# Tuning a nanobody against the toxin CcdB

CcdB is a toxin from Enterobacterales that poisons DNA gyrase.

Target sequence: MQYKVYRNNGNSNSYPYLLNIQSDIIGELHTRLVIPLFPLHKIARPPARRLTPIVTIEGNDYLIMTHEMASVRRSQLGHEVMDAQVYRKTIKDAVDFLLDGF

Starting nanobody: DVQLVESGGGLVQPGGSLRLSCAASGFTSDNYQMGWFRQAPGKEREFIGAINWRYGITWYAYSEKGRFTISRDNSKNTLYLQMNSLRPEDTAVYYCAAKELLRSPRLEYKYWGQGTLVTVSS

Structure prediction before any mutation:
């Protein structure tokens, strides 16, 4: 589902969570367009703040790594851990910033 | 086919500086990410930092503590790692790596260079 956060069933060492941004209208595909989440505590100099918004999951902060957006197999989305709908405007702004520059 | 070739490694004294280069060829677009990694003897490969090639956006792992700078020369398709204030614990083989964006089903780097050795010793 769009704007849900899932555990990453793939290589989760760097990216424990995946944010689905694919519209539910396009939901018949075997792939999903996702933005990976990266633990804030593992990064010293993050990208521009507007590009990589912060989300909190179970008391820990993660960066929404918008510039690392990828298409992954549906099976790579594990358990849903969060509804990120409250971040929808912030996520759309980060995507717009990536596409339009600054 | 994509090829990455690192250069610039060598012996340097503690406190010194070194600039590594990674010449890239074979990409069909600018929509890719490049990164620097290193592997010290007996340790796992460690992420240093990365750059989004199209937009020039950089980010760094916490362990580098501001001593390393990633840059590029788009006209030469070359990635750089400027390493300052080098310490013996920075001794490692340094690798550049790349992945195509929007086609990474496991978000893993697909293309790797052969590595260049950096030795920090008196």
């Amino acid at each position: 589902m769009q704007y849900k956060v899932y555990r990453n069933n793939g290589n989760s060492n760097s990216y424990p969570y995946l944010l689905n941004i694919q519209s539910d209208i396009i939901g018949e595909l075997h792939t999903r367009l996702v933005i990976p989440l990266f633990p804030l505590h593992k990064i010293a100099r993050p990208p521009a703040r507007r590009l990589t918004p912060i989300v909190t999951i179970e008391g820990n902060d993660y960066l929404i790594m918008t510039h690392e957006m990828a298409s992954v197999r549906r099976s790579q989305l594990g358990h849903e851990v969060m509804d990120a709908q409250v971040y929808r405007k912030t996520i759309k702004d980060a995507v717009d910033f990536l596409l339009d520059g600054f | 086919d994509v090829q990455l070739v690192e250069s610039g490694g060598g012996l340097v004294q503690p406190g010194g500086s070194l600039r590594l280069s990674c010449a890239a060829s074979g990409f069909t677009s600018d929509n890719y990410q490049m990164g620097w990694f290193r592997q010290a003897p007996g340790k796992e490969r460690e992420f240093i930092g990365a750059i989004n090639w199209r937009y020039g956006i950089t980010w760094y792992a916490y362990s580098e503590k501001g001593r390393f700078t990633i840059s590029r020369d788009n006209s030469k398709n070359t990635l750089y790692l400027q390493m300052n204030s080098l310490r013996p614990e920075d001794t490692a083989v340094y690798y550049c790596a790349a992945k195509e964006l929007l086609r990474s089903p496991r978000l893993e780097y697909k293309y790797w260079g052969q590595g260049t050795l950096v030795t920090v010793s008196s």

The site on CcdB includes the stretch from K42 to P47, a loop carrying H67, E68 and M69, and the strand from A70 to R73. The nanobody meets the first with CDR2 and framework residues, while all three CDRs converge on the target's E68.

The structures and binding outcomes here are all in silico predictions, reflecting a model's judgement of the interface rather than measurements. Numbering runs sequentially along each chain, without an antibody scheme. Each candidate is built on the best design so far, the incumbent, and compared with it.

## 1. L107E

Once L107E is in place, the nanobody is predicted to bind more loosely. The CDR3 leucine rests against CcdB Y15 and P36, a largely nonpolar patch where a carboxylate would probably be costly to bury. The variant cannot be placed reliably, so that reading rests on the old contacts. Leucine stays.

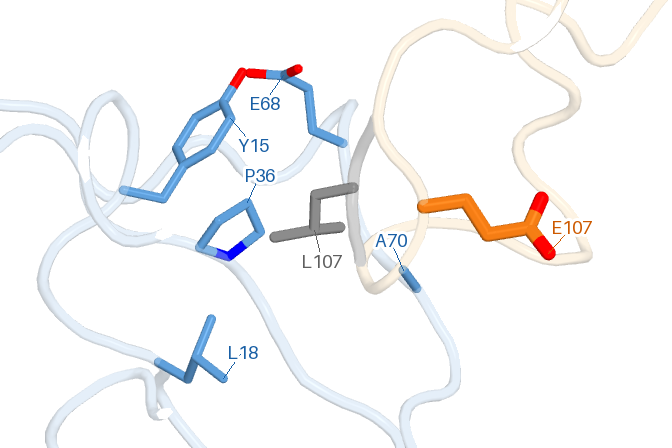
L107E laid onto the earlier pose, with the old side chain gray, the new one orange, and CcdB Y15, L18, P36, E68 and A70 blue. Dashes in these pictures mark polar contacts in a single prediction; the description keeps to bonds found in a majority of the models.

## 2. P105G

The swap is P105G, and the predicted outcome is an improvement. This CDR3 position trades a backbone hydrogen bond to CcdB Q76 for a backbone-to-backbone bond with CcdB S71, while binder L107 shifts from the target's Y15 to L18. Proline is rigid and lacks an amide hydrogen, so removing it plausibly lets the loop settle against the strand. This becomes the incumbent.

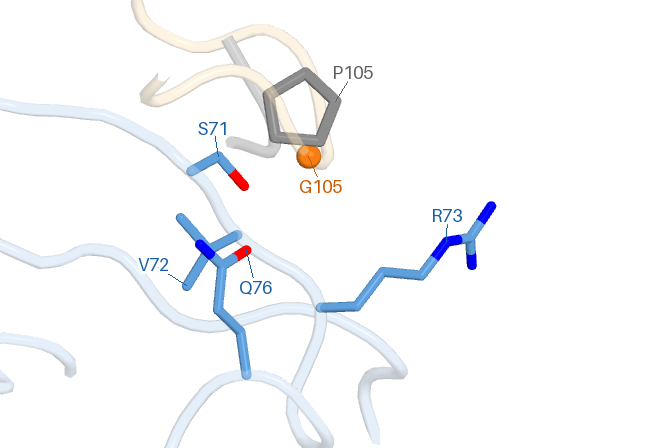
P105G beside CcdB S71, V72, R73 and Q76.

## 3. L101F and G105L

Against the incumbent, the L101F and G105L candidate loses on predicted affinity. In CDR3, F101 leans on CcdB E68, which the leucine only grazes, and L105 meets CcdB R73. However, position 105 gives up its bond with the target's S71, and binder E64 loses its salt bridge to CcdB R45. The added packing may not repay those losses, though neither swap can be blamed alone. Both are dropped.

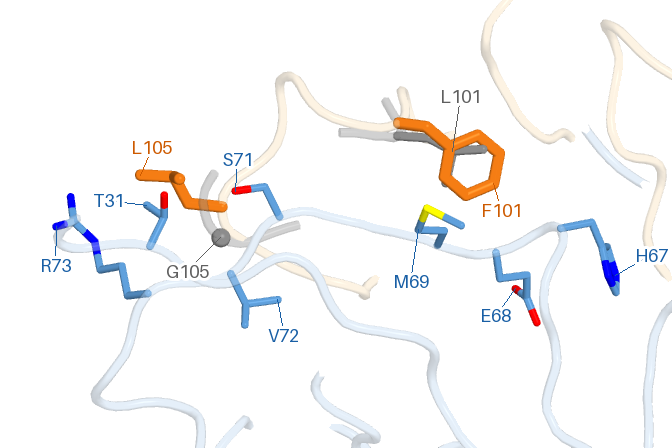
L101F and G105L with CcdB T31, H67, E68, M69, S71, V72 and R73.

## 4. Q33Y

The thing to know about Q33Y is that it greatly weakens the modelled interaction. The CDR1 glutamine lies against CcdB E68 and hydrogen-bonds to it. No dependable pose emerges with tyrosine, but its rigid ring may be too bulky to reproduce that geometry. Glutamine stays.

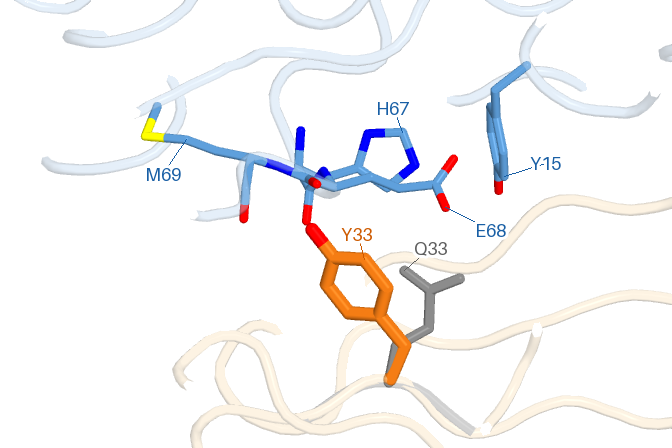
Q33Y laid onto the earlier pose, near CcdB Y15, H67, E68 and M69.

## 5. L102V

With L102V, the nanobody's predicted hold loosens. The CDR3 leucine contacts CcdB M69 and A70, whereas valine merely brushes CcdB S71. Binder L107 also comes away from the target's P36. Valine is shorter and branches closer to the backbone, which probably spoils the fit, so the swap is rejected.

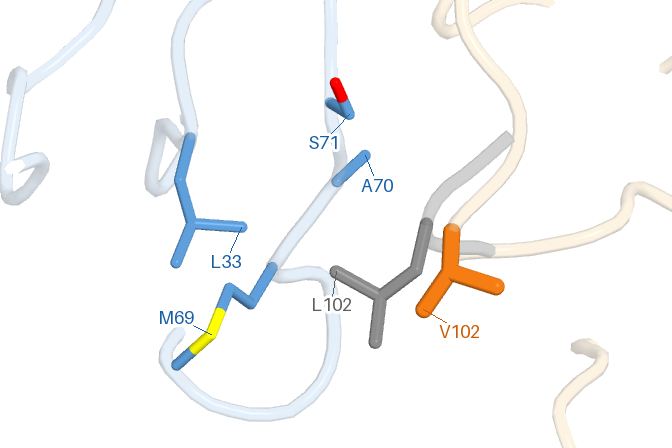
L102V near CcdB L33, M69, A70 and S71.

## 6. Y55F and S104E

Once Y55F and S104E are made, the nanobody is predicted to bind more tightly. In CDR2, either ring sits against CcdB L98. In CDR3, a serine that hardly reaches the target becomes a glutamate that contacts CcdB T31 and forms a salt bridge with CcdB R73. Binder R106 picks up the target's Q76, while binder G105 loses its bond with CcdB S71.

The new charge pair is an attractive explanation, but neither swap is tested alone. Both carry forward.

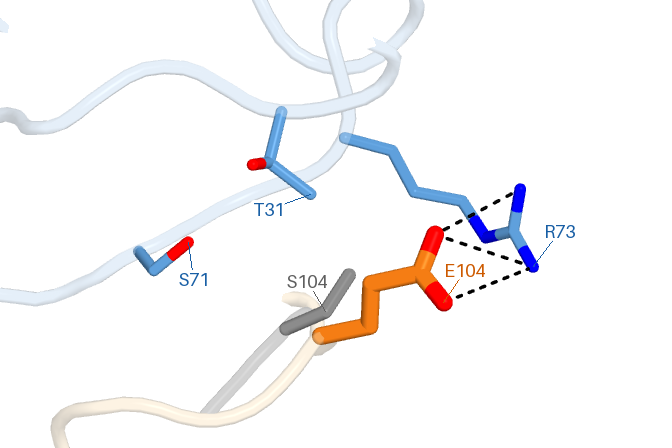
S104E with CcdB T31, S71 and R73.

## 7. R106K

The next change is R106K, and the computed result is a decline in binding. Both CDR3 side chains are positive and both lie against CcdB Q76, so the contacts don't explain the difference. The incumbent stands.

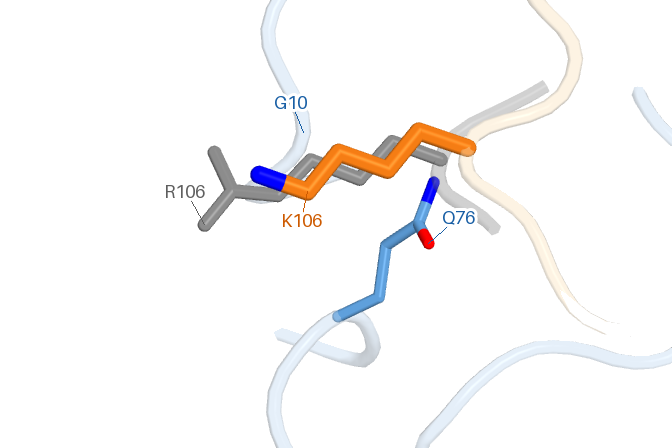
R106K near CcdB G10 and Q76.

## 8. K99R and R103G

Compared with the incumbent, K99R with R103G loses heavily on predicted affinity. In CDR3, K99 forms a salt bridge with CcdB E68, while R103 only skims CcdB S71. Arginine's broader head may fit poorly at 99, or glycine may make the loop too mobile. With paired swaps and an uncertain pose, the cause stays open. Neither is kept.

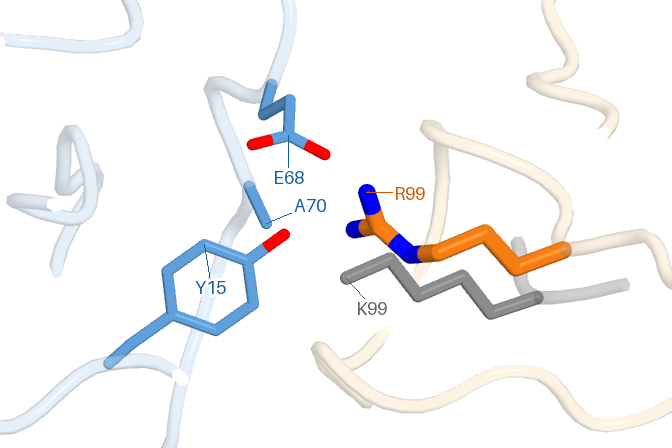
K99R with CcdB Y15, E68 and A70.

## 9. E108R

What matters about E108R is that it sharply weakens the predicted interaction. In the incumbent, this CDR3 glutamate nestles against CcdB N11 and S12, hydrogen-bonding to the serine's side chain and backbone. Arginine reverses the charge and supplies donors in place of acceptors, so it probably cannot keep those bonds, although its placement is unresolved. Glutamate stays.

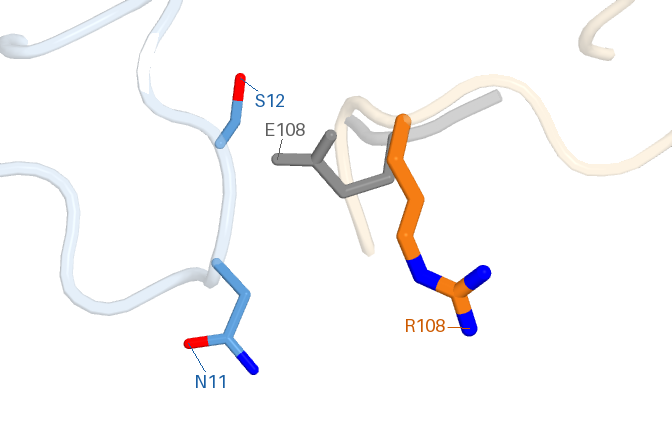
E108R beside CcdB N11 and S12.

## 10. E108L

With E108L, the modelled grip loosens greatly. Again there is no trustworthy pose, but a leucine side chain cannot hydrogen-bond to CcdB S12. Since neutral and positive replacements both fare badly, losing glutamate's polar contacts is a likelier explanation than positive charge alone. The incumbent remains.

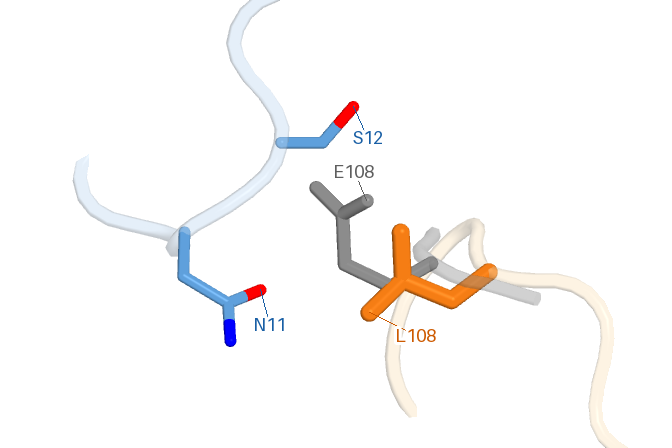
E108L beside CcdB N11 and S12.

## 11. Q33R

Once Q33R is introduced, the nanobody is expected to bind far more loosely. Arginine replaces glutamine's hydrogen bond to CcdB E68 with a salt bridge, but binder K99 loses its own bridge to that residue, and binder R106 leaves CcdB Q76. As with tyrosine, a larger side chain seems to crowd this spot. A new salt bridge can displace an existing one, and this swap is discarded.

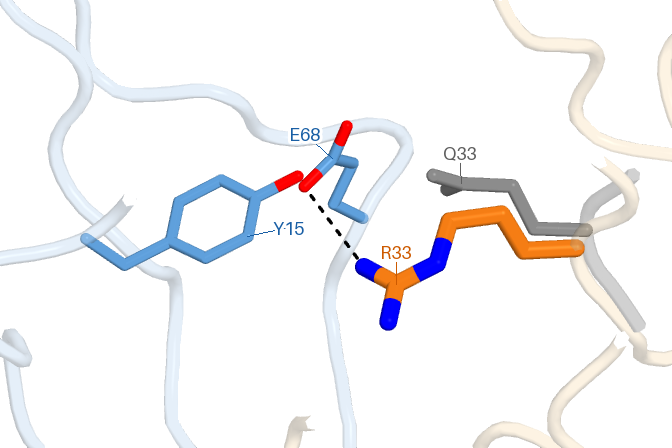
Q33R with CcdB Y15 and E68.

## 12. L102I

The swap is L102I, and the outcome is a steep decline in predicted binding. Leucine's contact with CcdB A70 gives way to a glancing touch on CcdB S71. Elsewhere in CDR3, L101 loses its backbone bond with that serine, and R106 and L107 separate from CcdB Q76 and V72, respectively. Isoleucine and valine both branch at the beta carbon, which suggests that this shape disturbs the loop. Leucine stays.

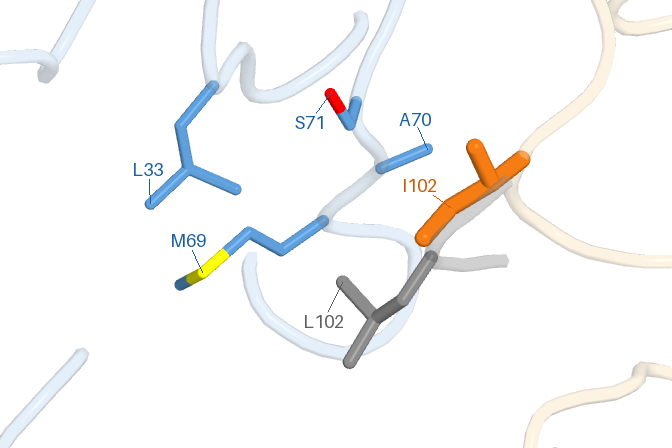
L102I near CcdB L33, M69, A70 and S71.

## 13. I57F and L107E

Against the incumbent, I57F with L107E loses by a wide margin on computed affinity. In CDR2, I57 fits against CcdB P47, L51 and H67, while binder L107 now rests on CcdB L18 and V72. The variant's binding geometry is uncertain. L107E is suspect because it also hurts alone in candidate 1, but phenylalanine's bulk could contribute. Both are dropped.

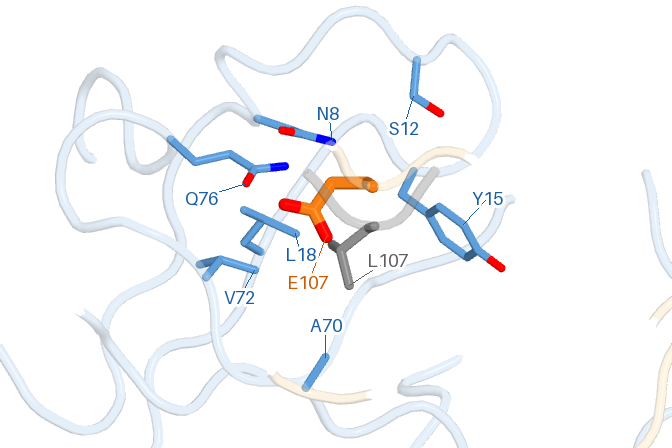
L107E laid onto the earlier pose, among CcdB N8, S12, Y15, L18, A70, V72 and Q76.

## 14. R106G

The point about R106G is that it strengthens the predicted interaction. Arginine's contact with CcdB Q76 disappears, and binder G105 and G106 both bond backbone to backbone with CcdB S71. Binder K99 gains a hydrogen bond to CcdB Y15, and binder L101 reaches CcdB E68, although CDR3 loses packing against the target's T31 and L18. Glycine's flexibility probably helps the loop approach the strand. This is the new incumbent.

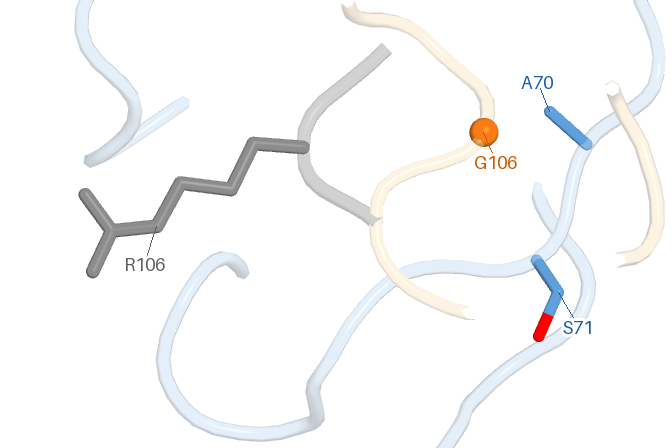
R106G with the old binder laid onto the new pose, beside CcdB A70 and S71.

## 15. W59T

With W59T, the predicted hold on CcdB slackens. The CDR2 tryptophan spans CcdB I43, P47, M65, H67 and E68, a surface that threonine scarcely reaches. Losing that broad cover is the likely cost, and tryptophan is retained.

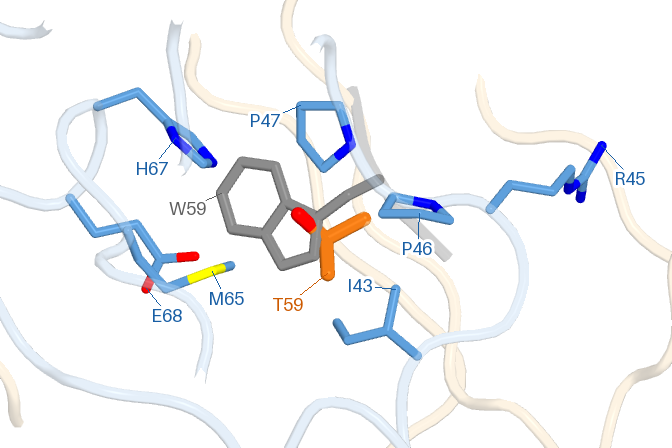
W59T with CcdB I43, R45, P46, P47, M65, H67 and E68.

## 16. N52Q and G105R

Once N52Q and G105R are in, the nanobody is predicted to bind more tightly. In CDR2, asparagine's hydrogen bond to the backbone of CcdB H67 gives way to glutamine packing against that residue. Position 105 loses its bond with CcdB S71 and brings a positive charge near CcdB R73, which is normally unfavorable. Binder L101 also leaves CcdB E68.

Meanwhile, binder E104 gains a hydrogen bond to CcdB H30 and packing against the target's H30 and T31. These gains may outweigh the costs, but the swaps' contributions cannot be separated. Both are kept.

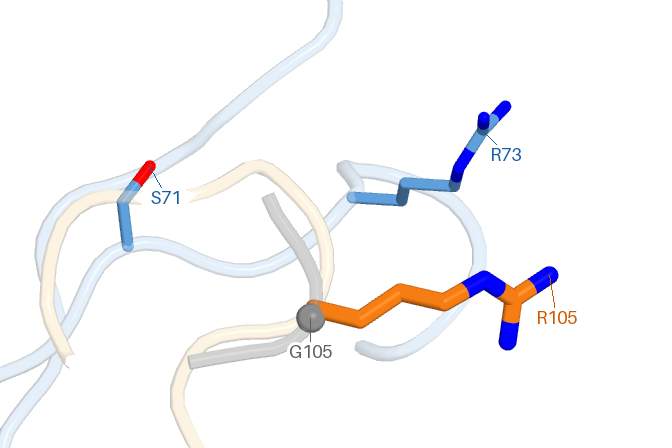
G105R near CcdB S71 and R73.

## The resulting design and what CcdB wants

Candidate 16 is the best overall, with far better predicted binding than the start. It carries N52Q, Y55F, S104E, P105R (by way of glycine) and R106G.

Final sequence: DVQLVESGGGLVQPGGSLRLSCAASGFTSDNYQMGWFRQAPGKEREFIGAIQWRFGITWYAYSEKGRFTISRDNSKNTLYLQMNSLRPEDTAVYYCAAKELLRERGLEYKYWGQGTLVTVSS

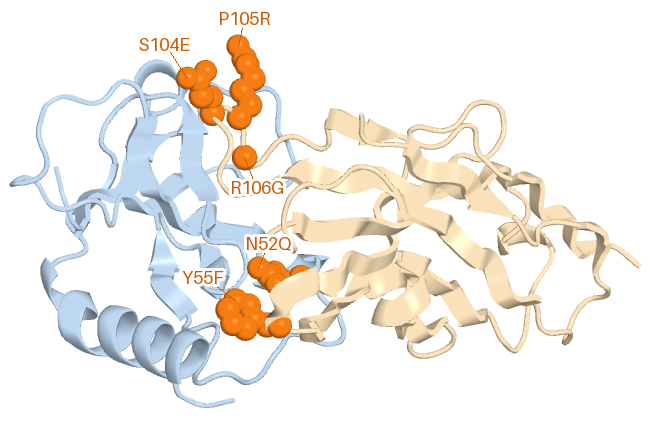
The final complex, with CcdB pale blue, the nanobody pale orange, and side chains that differ from the start as orange spheres.

Around CcdB E68, the predictions favor the binder's Q33 and K99, a hydrogen-bonding amide alongside a salt-bridging lysine. They also favor nonpolar cover: a broad ring at binder position 59, and leucine at 107 against CcdB P36, A70 and V72. Leucine is preferred at 102 too, perhaps for loop shape, as it is not a main contact in the final complex. Binder I57 and F55 add packing, and framework residues Y60, Y62, E64 and F68 hold CcdB K42 to R45, though none is varied alone.

Along the target's strand, the favored CDR3 offers backbone bonds to CcdB S71 from L101 and a flexible G106. Glutamates sit at binder position 104, facing CcdB H30 and R73, and at 108, where both replacements fare badly even though its earlier contacts are not seen in the final complex.

The predictions argue against larger side chains at binder position 33, a small one at 59, beta branching at 102, proline at 105, an acid at 107, and giving up the glutamate at 108.